# Fitting a minibinder to a peptidase C51 domain

How does a small helical protein hold on to a patch of beta strands and loops? The site considered here mixed aromatic and aliphatic side chains with charged groups and stretches of backbone. Covering such a surface means displacing water, which is rewarding over a nonpolar group and costly over a polar one left without a partner.

The target was a peptidase C51 domain-containing protein from the spotted fever group, and the sequence used may represent just one of its domains. The binder was a 78-residue minibinder.

Target sequence: MSGLKQTKNGWHFVKAGNRDNSFIQAQKFANQGYFVVSVYKDANPKRAGHIAVVIPSSKDIEKIKNEGLDTAQAGNINFSCSSLKKGFRNKKDAFKNNEIKFYYYKI

Starting binder sequence: MDDRELRRLLNELLREMGDEFSPAFLRLYVGNMPSSVDGGRRMLTDFVDILAADDPALVRRLRAKVNAFMDAVEAEQN

Computed backbone of the complex, before any changes:
Amino acid sequence: MSGLKQTKNGWHFVKAGNRDNSFIQAQKFANQGYFVVSVYKDANPKRAGHIAVVIPSSKDIEKIKNEGLDTAQAGNINFSCSSLKKGFRNKKDAFKNNEIKFYYYKI
Amino acid sequence: MDDRELRRLLNELLREMGDEFSPAFLRLYVGNMPSSVDGGRRMLTDFVDILAADDPALVRRLRAKVNAFMDAVEAEQN
Repeated sequence: MSGLKQTKNGWHFVKAGNRDNSFIQAQKFANQGYFVVSVYKDANPKRAGHIAVVIPSSKDIEKIKNEGLDTAQAGNINFSCSSLKKGFRNKKDAFKNNEIKFYYYKI
Repeated sequence: MDDRELRRLLNELLREMGDEFSPAFLRLYVGNMPSSVDGGRRMLTDFVDILAADDPALVRRLRAKVNAFMDAVEAEQN
């Protein structure tokens, strides 16, 4: 049972039904100023996961679908970014499938 | 709240789950933490639930670490 659906403030799962919509909705939240994270957990517990922050971006919808969201990988707030696809270069199936989950934080 | 100690806690939470660490994430998480003890506790506790949802024993262990950390932060402020 997900405790996240029990509060109006806190972390909220981006529920979108498929990968492309999840990317689009997560980008919308980031563009609105929410703190948005991407979370991937490998089914094999011995393999590394991936966590990143989604940053605001003017990418059009086609680029979002193909490259994924802009994410902060190298640690500052100056809009330096790496696409989500690039962060999953060693896990291409995870990127192509609907296996990456997004959460936004609402105060 | 001490940013270095908070980053250390977040690091430990991720390591307990075997996840790959992103230093950029830690800086951004710290920068977006609520300033209040109650807000910070809620944000971290709920984040543990997200990260460890499929392992109740892990959730309990990580929540204990978060609460011990936040209890210490609260004590330092009082």

Every structure and effect here came from a prediction model and its rating of the interface, and nothing was measured. Each variant was made from the current lead, initially the starting design, and compared with it.

## A24L and R42T

On the binder's second helix, A24 rested against the target's Q73 and A74, while R42, on the third helix, only grazed the target's N9. This variant enlarged the alanine to leucine and shortened the arginine to threonine.

The pair was predicted to be neutral, and the starting design remained the current lead. L24 lay against target A72, and T42 had no lasting partner. The leucine may simply have traded one small contact for another.

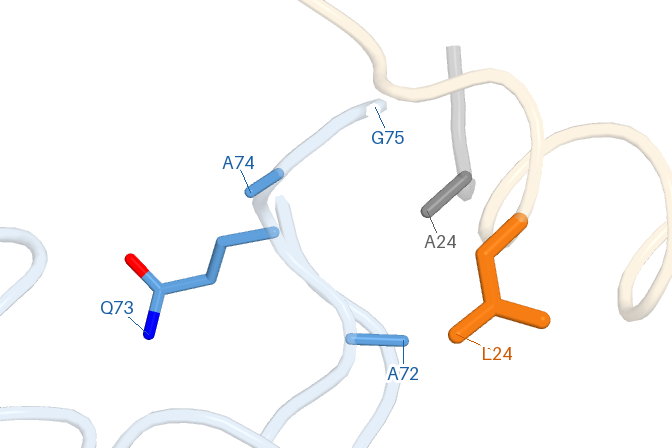
A24L beside target A72, Q73, A74 and G75, with the old side chain in gray, the new one in orange and target residues in blue. These views use one predicted model apiece and draw its polar contacts as dashes; a bond that most other predictions lack is treated as absent in the text.

## Y29G and N32D

Further along the second helix, binder Y29 lay against target W11 and F35, and binder N32 also met F35. The substitutions removed the tyrosine side chain and turned the amide into an acid.

Together they were predicted to be deleterious. The binder could no longer be placed reliably, so its new contacts were unknown. Losing an aromatic ring, loosening a helix with glycine and putting charge beside a phenylalanine could each have contributed.

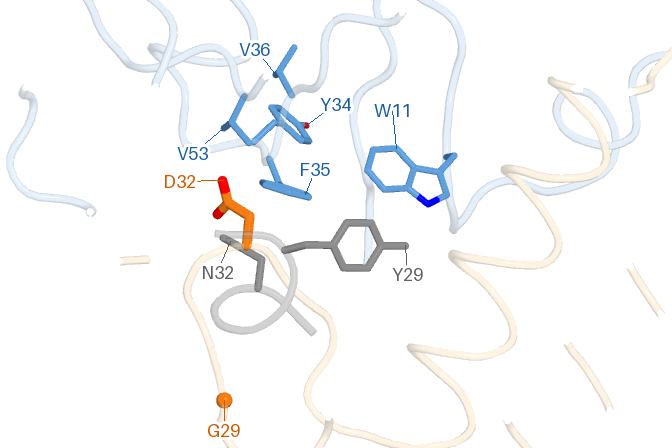
Y29G and N32D, laid onto the earlier design's pose, near target W11, Y34 and F35.

## R27P and I50A

Binder R27 brushed target A74, G75 and N76, while I50, on the third helix, sat against target W11 and Y103. They became proline and alanine, respectively.

The predicted effect was deleterious, with no dependable binding geometry. Proline lacks the backbone hydrogen that a helix uses for bonding, and alanine covers much less aromatic surface than isoleucine. Either could account for the result.

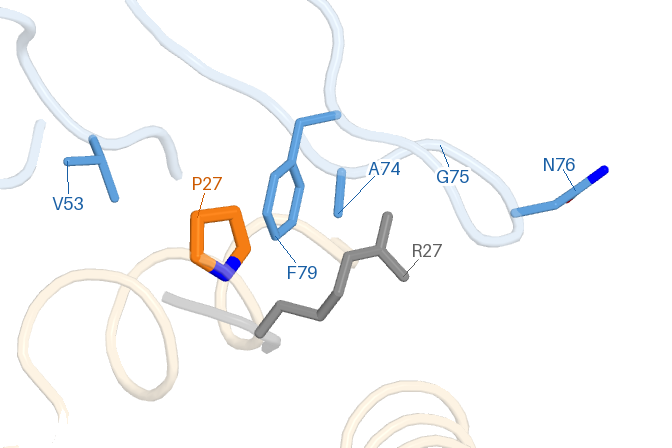
R27P with target V53, A74, G75, N76 and F79.

## R27M and M43E

Here R27, with its light touch on target A74 through N76, became methionine, and M43 became glutamate. Binder M43 had nestled among target W11, F35 and Y105 and made a backbone hydrogen bond to W11.

This variant was predicted to be deleterious, and its position on the target was uncertain. A carboxylate among aromatic rings seemed the likelier cause, although this pair alone could not separate the substitutions.

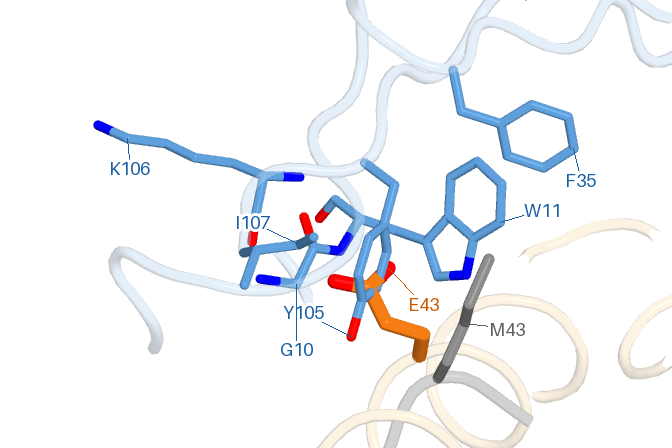
M43E, superimposed on the earlier design's pose, among target W11, F35, Y105 and I107.

## D19P and E20S

In the loop before the binder's second helix, D19 made glancing contact with target G49, and E20 had no consistent partner. Proline and serine replaced the two acids.

The combination was predicted to be deleterious. No trustworthy arrangement emerged, and the sparse original contacts did not explain the loss. Perhaps proline at this position forced an unsuitable shape on the loop.

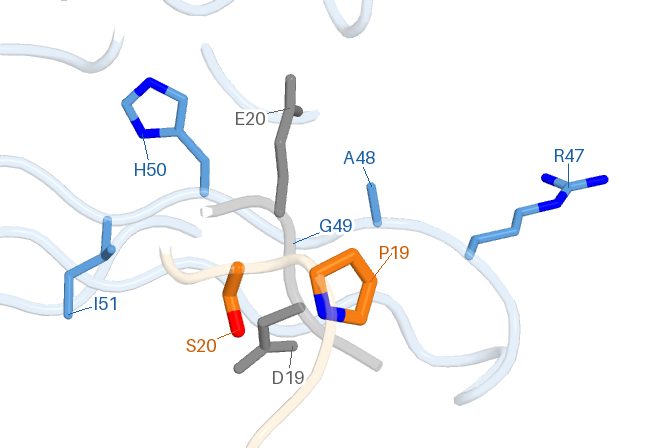
D19P and E20S alongside target R47, A48, G49, H50 and I51.

## R27K and M43E

Binder R27, at the edge of target A74, G75 and N76, became lysine and so kept its positive charge. With it, glutamate replaced M43, the residue lodged against target W11, F35 and Y105.

The prediction was a deleterious effect, without a reliable placement. Keeping the charge at position 27 had not rescued the design, which pointed suspicion toward the glutamate.

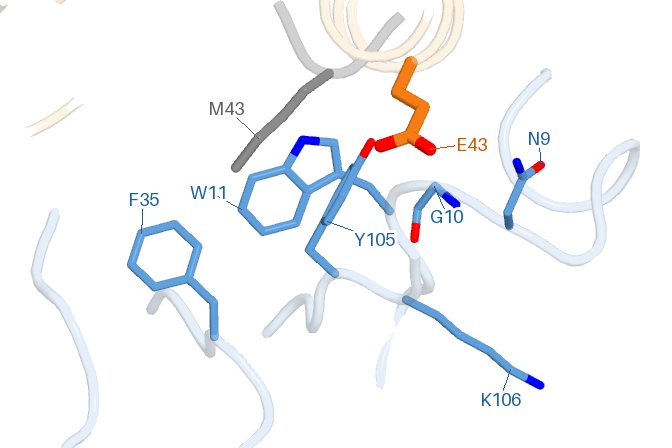
M43E from this variant, laid onto the earlier design's pose, with target N9, W11, F35 and Y105.

## D46S

On the binder's third helix, D46 only skimmed target G10 and W11. Serine removed its charge while keeping a small polar side chain.

Modest as it looked, the substitution was predicted to be deleterious, and the binding geometry became uncertain. Such faint contacts offered little explanation. The aspartate may have mattered to the binder's own structure or charge balance.

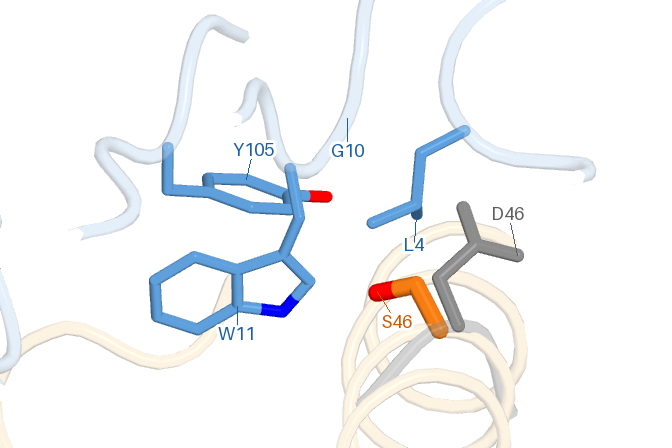
D46S, overlaid on the earlier design's pose, near target L4, G10, W11 and Y105.

## D46V

The same aspartate, on the fringe of target G10 and W11, was next changed to valine, a branched, nonpolar residue.

Valine was predicted to be deleterious too, and gave no credible pose. Having a tryptophan nearby apparently did not make this a place for a small hydrophobic group. As with serine, losing the carboxylate may have been the cost.

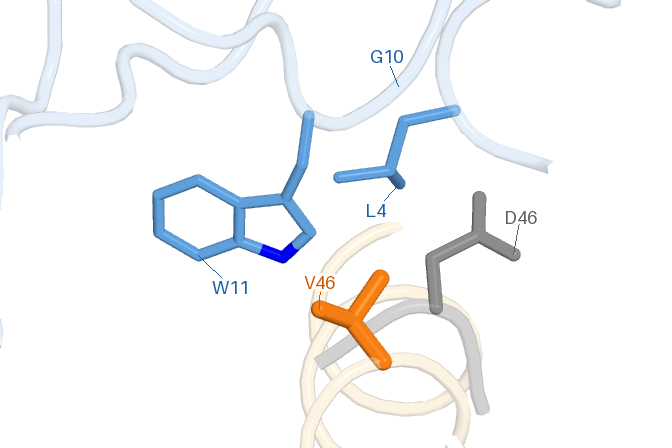
D46V, placed in the earlier design's pose, beside target L4, G10 and W11.

## M43E

This variant carried the glutamate alone, in place of the binder methionine that had contacted target W11, F35 and Y105.

By itself, M43E was predicted to be deleterious, leaving the binder without a well-defined position. It was therefore sufficient to do harm with no change at position 27. The likely reason fitted all three variants that carried it: methionine can mold itself to aromatic faces, whereas glutamate must shed water there with no countercharge in return.

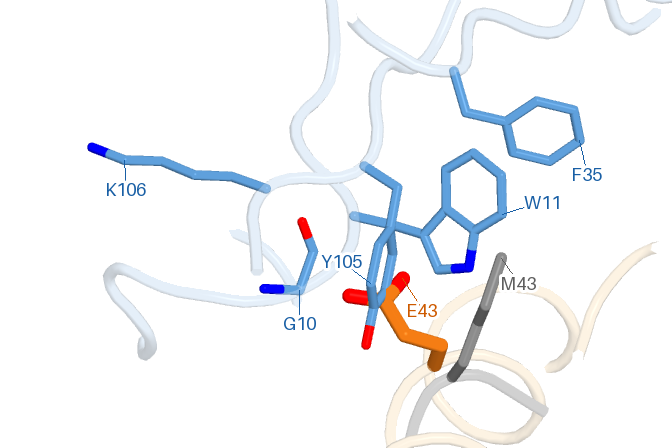
M43E alone, laid onto the earlier design's pose, with target G10, W11, F35 and Y105.

## G18N

The binder's loop residue G18 lightly touched target R47 and A48. Asparagine added a polar side chain where there had been none.

A deleterious effect was predicted, and the modelled complex was too uncertain to yield contacts. The loop may have needed glycine's small size or backbone freedom, though the original contacts could not establish that.

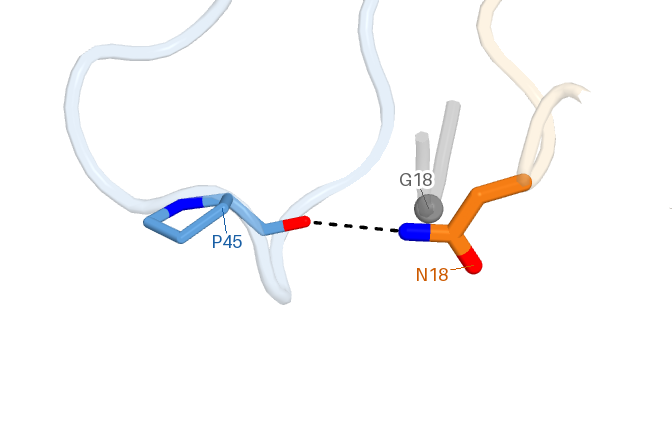
G18N shown with target P45.

## D46H

Histidine brought a larger, polar ring to binder position 46, where aspartate had made marginal contact with target G10 and W11.

It was predicted to be deleterious, again with no secure placement. Small polar, nonpolar and aromatic replacements had now all fallen short of aspartate. That suggested a role for the negative charge which the contacts did not reveal.

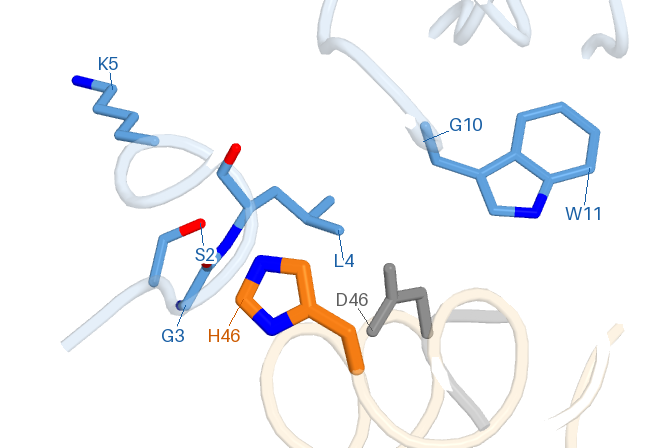
D46H, superimposed on the earlier design's pose, near target L4, K5, G10 and W11.

## F21P

Binder F21 sat in the loop just ahead of the second helix and had no persistent contact with the target. It was replaced by proline.

This substitution was predicted to be strongly beneficial, and the variant became the current lead. P21 itself only grazed target I51, but there were changes elsewhere. Binder F47, already against target W11, now also reached V37 and I51, while binder L51 lost its backbone hydrogen bond to target K41. In this design, binder D19 formed a salt bridge with K41, and binder G18 shared a backbone hydrogen bond with target G49.

Proline's own contact seemed too slight to explain so large a gain. More plausibly, its ring restricted the loop to a shape that seated the neighboring residues better. Removing a phenylalanine with no partner on the target may also have helped.

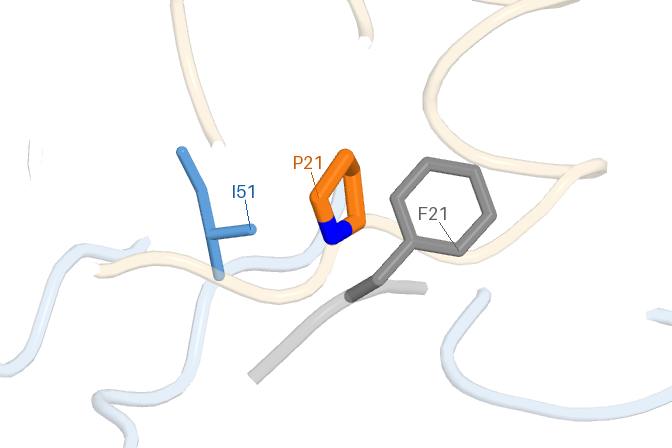
F21P next to target I51.

## D19V and Y29R

With P21 carried forward, valine replaced binder D19, the salt-bridge partner of target K41. Arginine replaced binder Y29, which had leaned on target W11 and F35.

The pair was predicted to be strongly deleterious, and no reliable pose remained. Valine could not keep the salt bridge, and arginine brought charge to an aromatic patch. Their shares of the loss were unknown, although both variants that removed the ring at position 29 had fared badly.

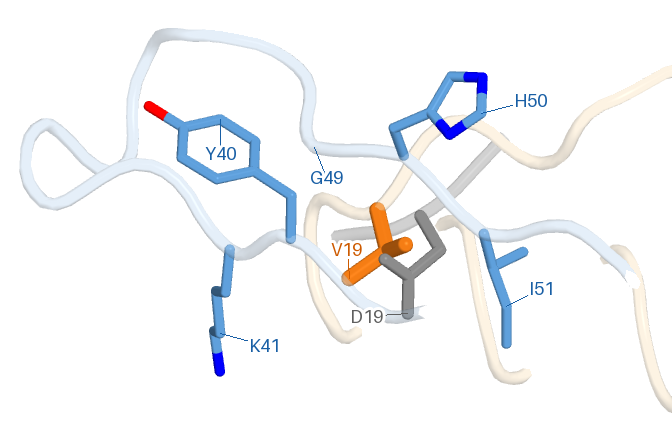
D19V with target Y40, K41, G49, H50 and I51.

## G18T and F47M

Binder G18, bonded backbone to backbone with target G49, became threonine. Binder F47, which covered target W11, V37 and I51, became methionine.

The predicted outcome was strongly deleterious, and the binder shifted on the target. T18 pressed against target G49 and I51, but M47 kept only a faint touch on W11, and binder F25 lost target V37. Binder D19 took over the backbone bond to G49, and binder D54 gained a salt bridge with target K41.

Those new polar contacts apparently could not offset the thinner hydrophobic packing. The shift might have begun with crowding at position 18, with the missing ring at 47, or with both.

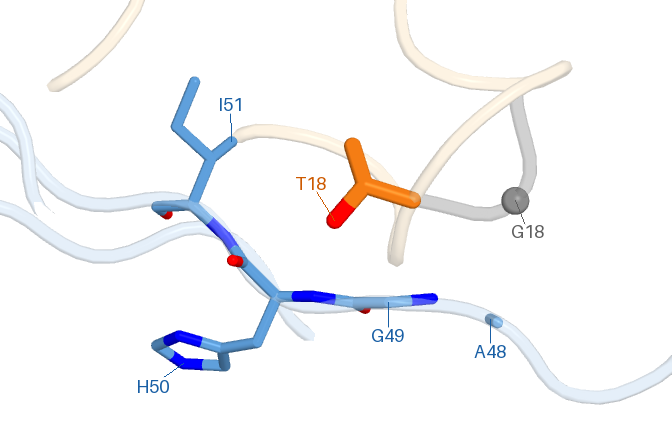
G18T, with the old binder laid onto the new pose, beside target A48, G49, H50 and I51.

## D19F and Y29F

Phenylalanine entered at two binder positions. It replaced D19, which had paired with target K41, and Y29, which had rested on target W11 and F35.

This combination was predicted to be beneficial and became the current lead. F19 spread across target V39, K41, G49, H50 and I51, while F29 kept the tyrosine's partners. Target K41 was still provided for, gaining a salt bridge with binder D54 and recovering its hydrogen bond to the backbone of binder L51.

The broad contact of F19 offered an attractive explanation, since a ring can cover surface beyond the reach of valine or proline. Still, neither substitution was tested alone, and dropping the hydroxyl at position 29 might also have suited its nonpolar surroundings.

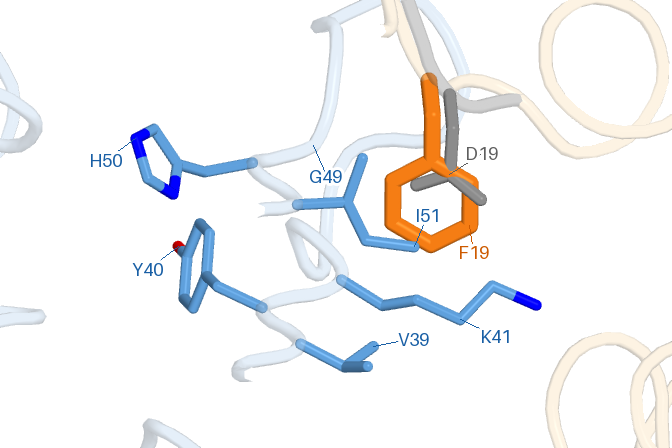
D19F among target V39, Y40, K41, G49, H50 and I51.

## P23V

Near the start of the binder's second helix, P23 made slight contact with target A74. Valine took its place.

The change was predicted to be neutral and was not kept. V23 touched A74 just as lightly, and binder R27 gained a contact with target F79 to no evident advantage. This peripheral position seemed to accept either residue.

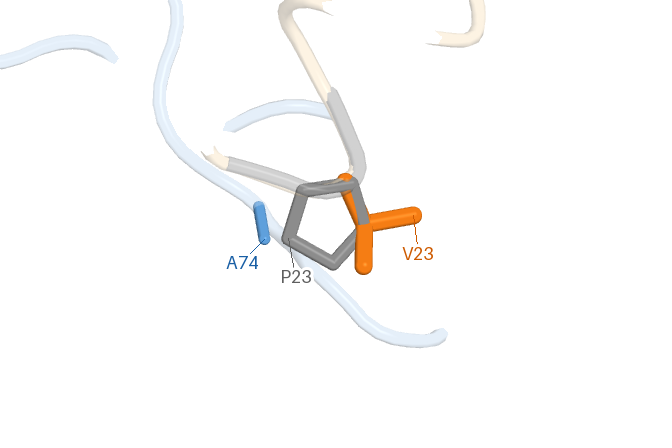
P23V beside target A74.

## D19F, F21P and Y29F together

The best design overall carried D19F, F21P and Y29F. Relative to the start, this set was predicted to be strongly beneficial, and the interface was modelled with confidence.

Final binder sequence: MDDRELRRLLNELLREMGFEPSPAFLRLFVGNMPSSVDGGRRMLTDFVDILAADDPALVRRLRAKVNAFMDAVEAEQN

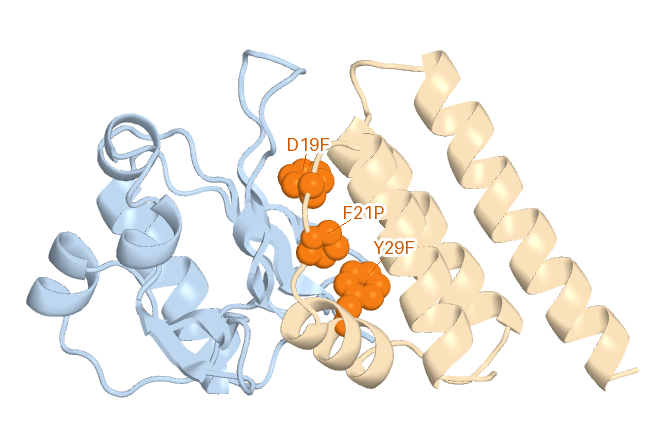
The whole final complex, with the target in pale blue, the binder in pale orange and the side chains changed by D19F, F21P and Y29F as orange spheres.

What, then, did this target want from a binder? The predictions favored a broad nonpolar face built from two helices. Binder F29, M43, F47 and I50 gathered around target W11 and extended to its neighbors, including F35, Y103 and Y105. Binder F25 covered target V37 and I51 through V53, with binder A24 and L28 against target F79. The favored pattern was aromatic rings at binder positions 25, 29 and 47, a flexible hydrophobic chain at 43 and aliphatic bulk at 28 and 50, although positions 25 and 28 were never varied.

In the binder's loop, the predictions favored glycine at 18 for its backbone bond to target G49, phenylalanine at 19 in the company of F29, and, most clearly, proline at 21. At the polar rim, binder D54 and the L51 backbone partnered target K41, and aspartate was preferred at binder position 46 for reasons the contacts left open.

Single substitutions argued against putting an acid at binder position 43 or replacing G18 or D46. Paired substitutions warned, less conclusively, against losing the rings at 29 and 47, trimming I50, or placing proline at 19 or 27. Overall, the predictions favored keeping the target's aromatic and aliphatic surface covered and leaving the binder's charges at the edges.